The starting design is an 89-residue minibinder that rests its second and third helices against a bacterial DUF5615 domain-containing protein. All structures and outcomes here come from a structure prediction model, not from measurement, and real binding may differ.

Target sequence: MQIRLLLDEDVHATLAQALCKRGFDAVHIQEIHRKGYSDREQLEFAVTQGRCLLSFNVRDFVILHNEFVARTQEHCGVLVSPQLPIGETLRRVLVVLNTRTAEQLQNQLQFL

Starting design: MSRKRRKLLKRLLKEIREAIAEFKRIYKANGNEVSSETANRFLTIAYSSVTKADLDFDRGQELVYGEAKNAYEAVMFLLEFVEEQLLAA

Predicted starting complex, target first:
Amino acid sequence: MQIRLLLDEDVHATLAQALCKRGFDAVHIQEIHRKGYSDREQLEFAVTQGRCLLSFNVRDFVILHNEFVARTQEHCGVLVSPQLPIGETLRRVLVVLNTRTAEQLQNQLQFL
Amino acid sequence: MSRKRRKLLKRLLKEIREAIAEFKRIYKANGNEVSSETANRFLTIAYSSVTKADLDFDRGQELVYGEAKNAYEAVMFLLEFVEEQLLAA
Repeated sequence: MQIRLLLDEDVHATLAQALCKRGFDAVHIQEIHRKGYSDREQLEFAVTQGRCLLSFNVRDFVILHNEFVARTQEHCGVLVSPQLPIGETLRRVLVVLNTRTAEQLQNQLQFL
Repeated sequence: MSRKRRKLLKRLLKEIREAIAEFKRIYKANGNEVSSETANRFLTIAYSSVTKADLDFDRGQELVYGEAKNAYEAVMFLLEFVEEQLLAA
């Protein structure tokens, strides 16, 4: 199945729109009024929505992913990168969306 | 250094050395190529050790995103950095 994205609050707010214009399903946390929730709460919400989470907080999501693995708790994937300009971020995200499936990202932490 | 931390670092060092060996085997077996999936698997292992042992995360990121020129280097630079940090502890 095609990957569906949830963009964490630290990601460029306009990236979701740029992805949607290219035919992908992406939603930014700001669009659904979920700013201020913890990283765990955001990842758990992404799972309820069947969405892979994209965040610029590599460290915190490496930690959280490890906790999910230790608990045998599933997620729909997490994409992480240090902060990059929006154009480079878009380029790297498009590579993932065009080369991977949702099933391939299941329970995976992917570095952009 | 506490007994708990010493045991953690010893375990992580063993895991990292095994990861380096396995990554090199996969690399050689695949004609000296690194798939995105393989790179991601070993980067995950390496970054996990950085966070569990509280190593220099920013240096690890500079190796992967600043210095590495391809996926092979990104994995090897980070795995070797982690091994070095764990040996020095």

On the binder's second helix, Asn40 hydrogen-bonds to the backbone of a target strand, while Leu43 and Tyr47 meet that strand's Phe111. Binder Tyr47, Ser48 and Thr51 face the target helix carrying Val62, Ile63 and Asn66. From the third helix, Phe57 and Gln61 cover target Val58, and Tyr65 reaches target Pro82 and Leu112. Each mutant is compared with the parent sequence, meaning the best design so far.

E37D shortens an acidic side chain on the binder's second helix, where Glu37 only grazes target Arg100. The mutant ranks far worse than the parent sequence and is set aside. It cannot be placed on the target with confidence, a result that so slight an original contact does not explain.

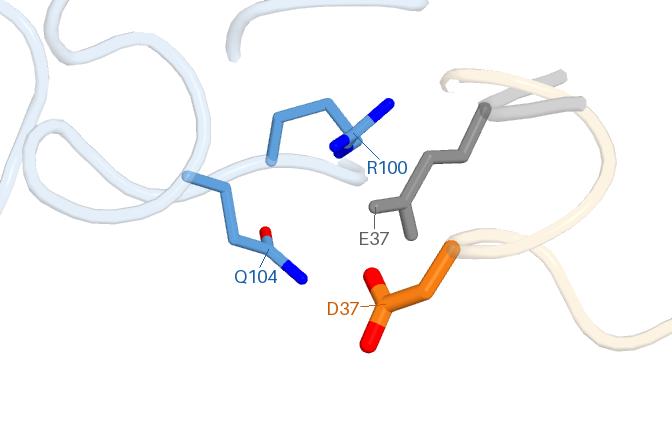
E37D is laid onto the parent's pose near target Arg100 and Gln104, with the old side chain gray, the new one orange and target residues blue. Only one of the repeated predictions is pictured each time, with dashes for its possible hydrogen bonds; the discussion ignores those that don't recur across predictions.

Y65V replaces the third-helix tyrosine that lies against target Pro82 and hydrogen-bonds to the backbone of target Leu112. In silico, it underperforms by a wide margin. No reliable bound arrangement emerges, perhaps because valine has neither the reach of the ring nor its hydroxyl.

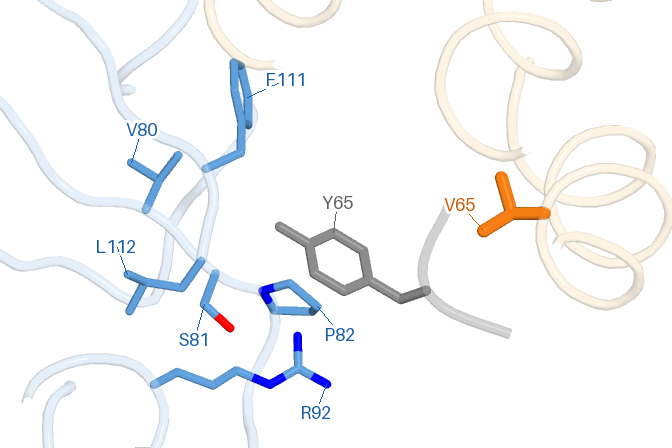
Y65V is overlaid on the parent's pose among target residues including Pro82, Phe111 and Leu112.

Binder Phe57, also on the third helix, leans on target Val58 and Arg59, and F57W enlarges its ring. This mutant ranks far worse. Its position on the target becomes uncertain, which suggests that the site has little tolerance for anything larger than a plain phenyl ring.

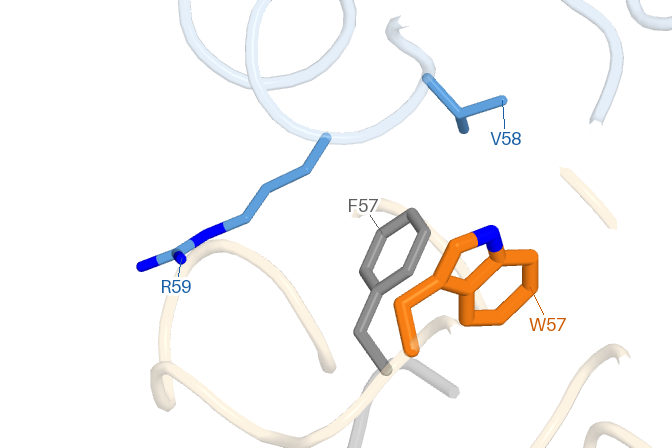
F57W is shown beside target Val58 and Arg59.

L55P alters the loop between the binder's two contacting helices, where Leu55 makes no consistent contact with the target. The mutant underperforms heavily in silico, and no trustworthy complex is predicted. Proline restricts the backbone and lacks an amide hydrogen, so it may distort the turn that aligns the helices.

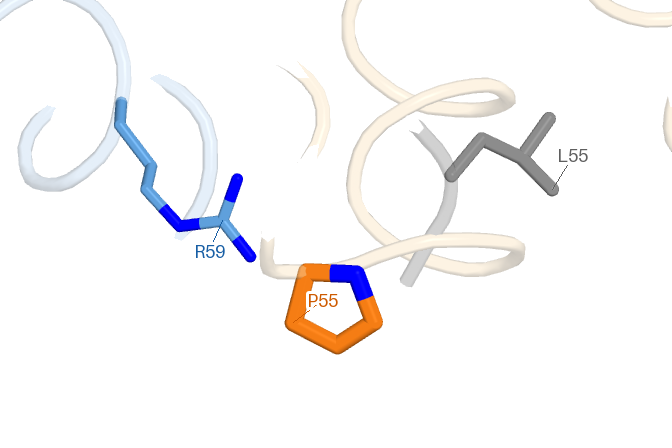
L55P is superimposed on the parent's pose near target Arg59.

L43F puts an aromatic ring on the second helix in place of the leucine touching target Phe111. It ranks worse than the parent sequence. Binder Phe43 still meets the same partner, so the contacts give no clear cause; leucine may simply fit the space better than a rigid ring.

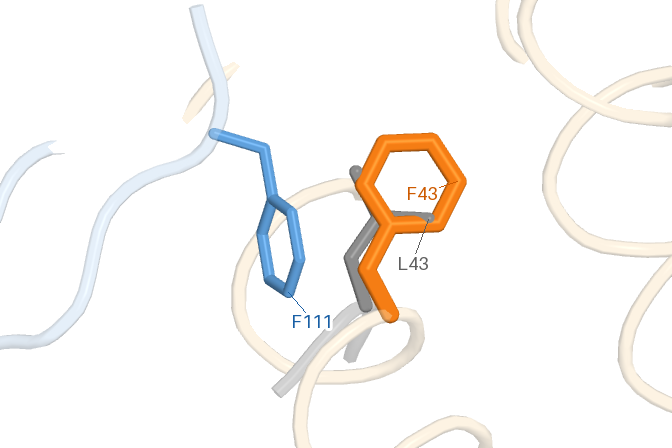
L43F appears next to target Phe111.

Y65F removes only the hydroxyl from binder Tyr65, the partner of target Pro82 and Leu112. The result ranks far worse, with no dependable placement on the target. Since both valine and phenylalanine fall short here, the hydrogen bond to the Leu112 backbone probably matters, and a hydrophobic side chain alone seems insufficient.

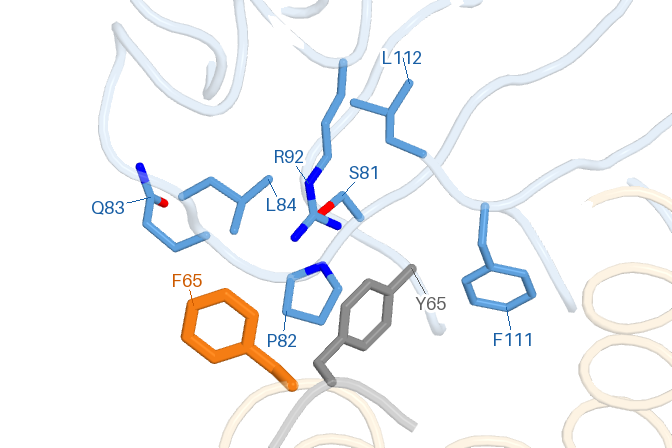
Y65F is shown with nearby target residues including Pro82, Arg92 and Leu112.

D54R reverses the charge of a binder loop residue, Asp54, that lightly brushes target Arg59. This mutant underperforms greatly in silico. The model finds no convincing way to dock it, plausibly because attraction between opposite charges gives way to repulsion. Charges can act on each other even where side chains hardly meet.

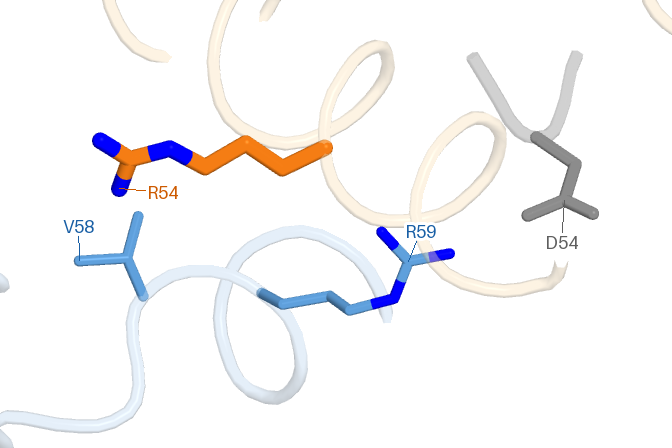
D54R is laid onto the parent's pose beside target Val58 and Arg59.

On the second helix, binder Ser48 hydrogen-bonds to target Asn66, and S48N exchanges its hydroxyl for a larger amide. The ranking is far worse, and the bound arrangement is unresolved. Asparagine can also form hydrogen bonds, so serine's small size or exact geometry is probably what suits this spot.

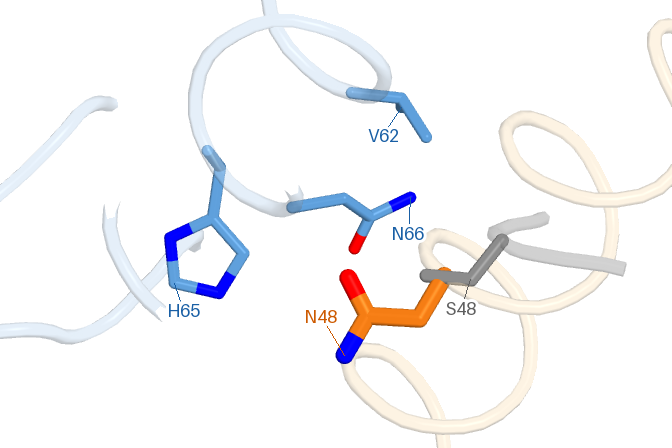
S48N is overlaid on the parent's pose near target Val62, His65 and Asn66.

Q61M swaps the third-helix glutamine resting on target Val58 for a nonpolar side chain of similar length. It outperforms the starting design by a large margin in silico and becomes the parent sequence. Met61 keeps the Val58 contact and also reaches target Pro82. Elsewhere, binder Thr51 gains a hydrogen bond to target Asn66, and binder Phe57 extends to target Val62. Flexible methionine likely suits the hydrophobic surface between valine and proline better than an amide, which is costly to bury without a polar partner.

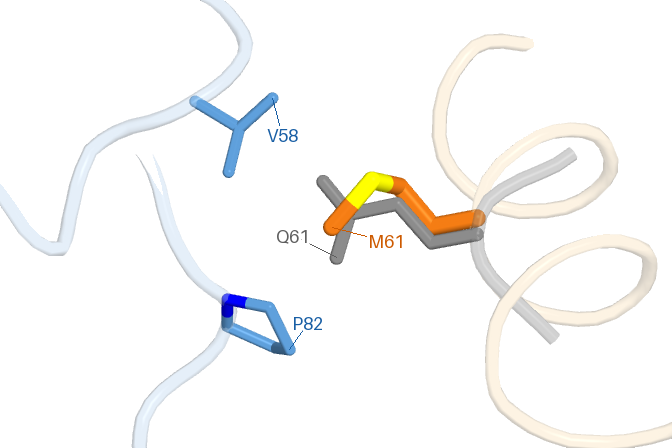
Q61M is shown with target Val58 and Pro82.

K52A trims a second-helix lysine that makes only glancing contact with target Asn66. Against the new parent sequence, it ranks far worse. Ala52 has no lasting contact, and the interface shifts: binder Thr51 loses target Val62 and its bond to Asn66, while binder Asn40 loses its bond to target Leu109. Binder Tyr47 now touches target Val58, and the backbone of binder Leu55 bonds to target Arg59, apparently without compensating. The lysine may help keep the helix seated.

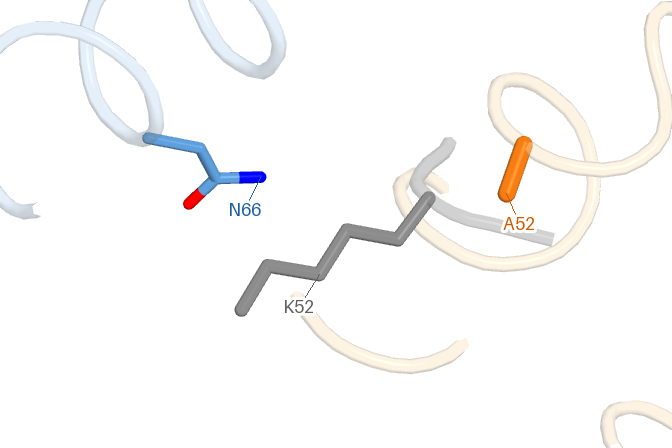
K52A appears beside target Asn66.

In the parent sequence, binder Asn40 hydrogen-bonds to the backbone of target Leu109 and Phe111, and both touches and bonds to Gln110 between them. N40L substitutes a nonpolar side chain of similar size. The mutant underperforms severely in silico and cannot be positioned reliably. Leucine's side chain forms no hydrogen bonds, so it presumably leaves the strand's polar groups without a partner.

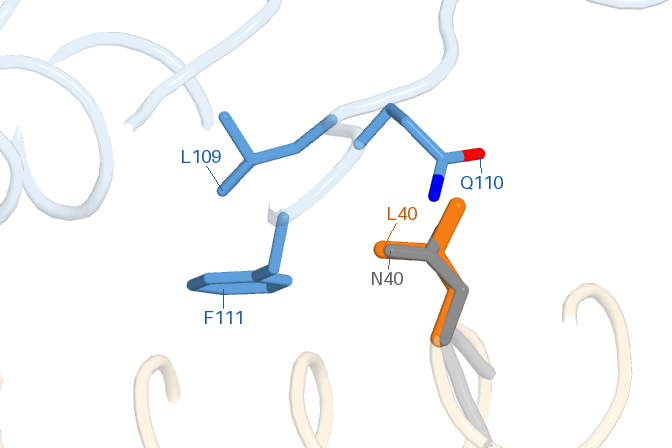
N40L is superimposed on the parent's pose along target Leu109, Gln110 and Phe111.

T51L replaces the second-helix threonine that contacts target Val62 and Ile63 and hydrogen-bonds to Asn66. It ranks worse. Leu51 keeps the hydrophobic contacts and adds target Arg59, but gives up the hydrogen bond. Although binder Ser36 gains a bond to target Gln110, binder Asn40 loses its bond to target Leu109, and binder Phe57 parts from target Val62. Extra bulk seems a poor trade for threonine's compact mix of methyl and hydroxyl.

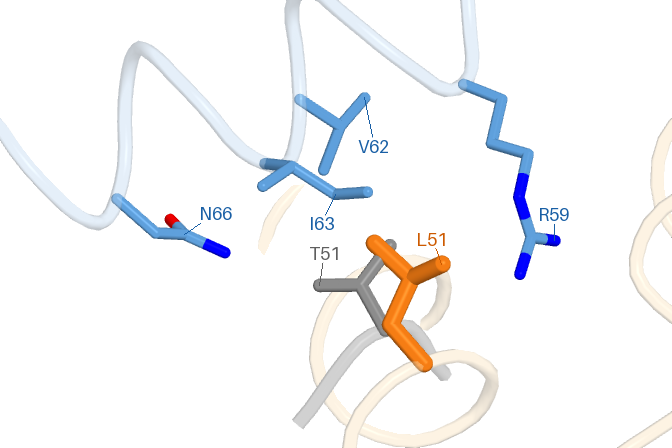
T51L is shown among target Arg59, Val62, Ile63 and Asn66.

Y47F takes the hydroxyl off the second-helix tyrosine that sits against target Val62 and Phe111. The mutant ranks better, so the parent sequence now carries Y47F+Q61M. Phe47 keeps the same partners, while binder Thr44 settles against target Leu109 and binder Tyr65 against target Leu112. The ring appears to do the work in this hydrophobic patch, and dropping the hydroxyl may allow a closer fit. The same substitution is costly at binder position 65, where tyrosine has a hydrogen-bond partner on the target.

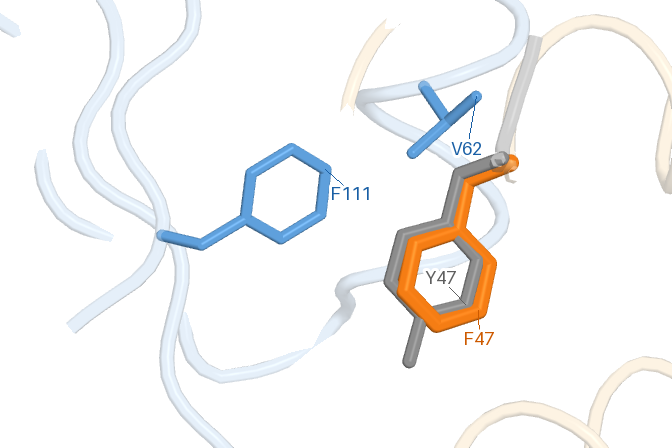
Y47F appears with target Val62 and Phe111.

S48L places a larger, nonpolar side chain where binder Ser48 hydrogen-bonds to target Asn66. In silico, it underperforms the parent sequence. Leu48 touches target Val62 and Asn66 without that bond. Further along the helix, binder Asn40 loses its bond to target Gln110, and binder Thr44 loses both its packing and its backbone hydrogen bond with target Leu109. As with asparagine, the likely lesson is that this position prefers a small hydroxyl side chain.

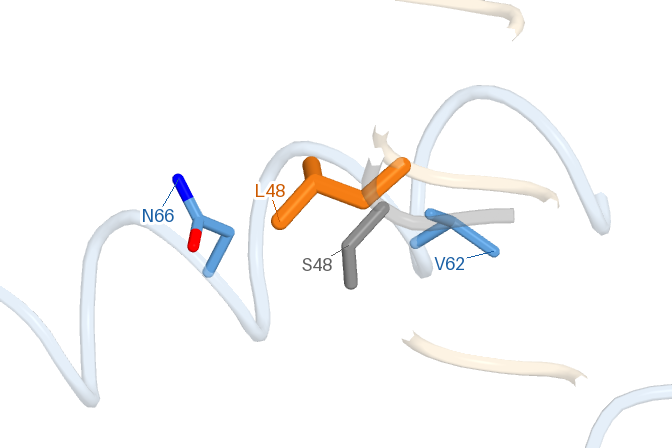
S48L is shown next to target Val62 and Asn66.

F57Y adds a hydroxyl to the binder ring that now contacts target Val58, Arg59 and Val62. This mutant ranks far worse. Tyr57 keeps Val58 and Arg59 and bonds to the latter's backbone, but leaves Val62. Binder Thr44 and Tyr65 lose their packing with target Leu109 and Leu112, respectively, and binder Thr51 loses its bond to target Asn66. Accommodating the hydroxyl may pull the binder out of register, consistent with the poor tolerance for tryptophan here.

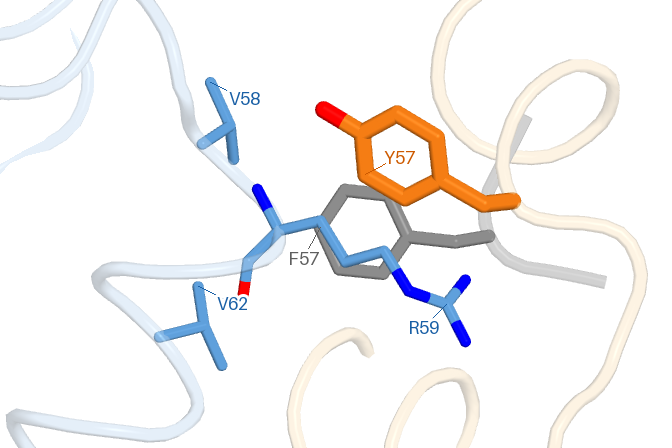
F57Y appears alongside target Val58, Arg59 and Val62.

T51D introduces a negative charge where binder Thr51 meets target Val62 and Ile63 and bonds to Asn66. The mutant underperforms sharply in silico. Asp51 retains Ile63 and the hydrogen bond but loses Val62. The backbone of binder Ser48 gains a bond to target Asn66, yet the salt bridge from binder Asp54 to target Arg59 disappears, as do binder Asn40's bond to target Leu109 and binder Tyr65's packing with target Leu112. A carboxylate is probably ill suited to these hydrophobic neighbors, even with the hydrogen bond preserved.

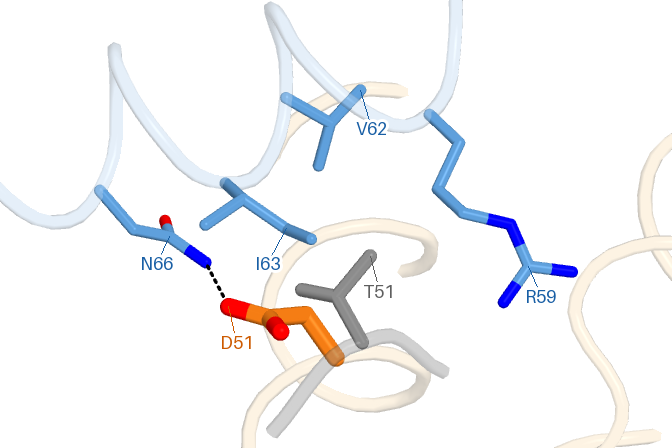
T51D is shown with target Arg59, Val62, Ile63 and Asn66.

The best design of the series is Y47F+Q61M, which ranks far better than the starting design and has a confidently predicted interface.

Final sequence: MSRKRRKLLKRLLKEIREAIAEFKRIYKANGNEVSSETANRFLTIAFSSVTKADLDFDRGMELVYGEAKNAYEAVMFLLEFVEEQLLAA

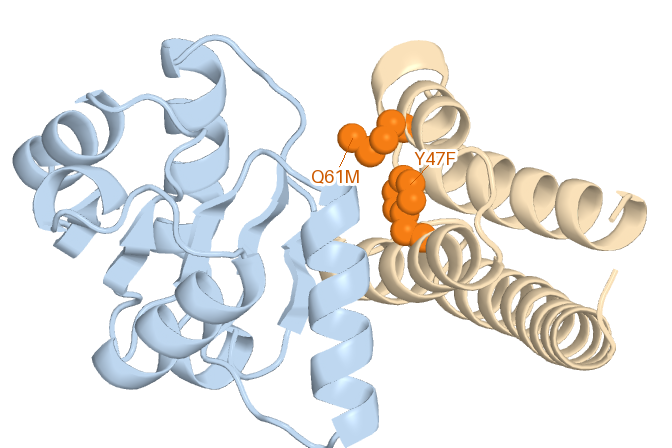
The whole final complex shows the target in pale blue and the binder in pale orange, with the Y47F+Q61M side chains as orange spheres.

For this target, the predictions favor a closely fitted hydrophobic center. On the binder, that means leucine at 43 against target Phe111, phenylalanine at 47 against Val62 and Phe111, phenylalanine at 57 over Val58, Arg59 and Val62, and methionine at 61 spanning Val58 and Pro82.

Around that center, they favor precisely placed polar groups. Binder Asn40 and Thr44 bond to the backbone of the target strand, and binder Tyr65 bonds to the backbone of target Leu112. The small hydroxyl side chains of binder Ser48 and Thr51 engage target Asn66, with binder Lys52 alongside, and acidic binder Asp54 pairs with target Arg59.

The predictions disfavor larger side chains at binder positions 43, 48, 51 and 57, loss of hydrogen bonding at 40 or 65, negative charge at 51, positive charge at 54 and proline at 55. They also favor keeping binder Glu37 and Lys52, a reminder that a residue with little direct contact is not necessarily free to change.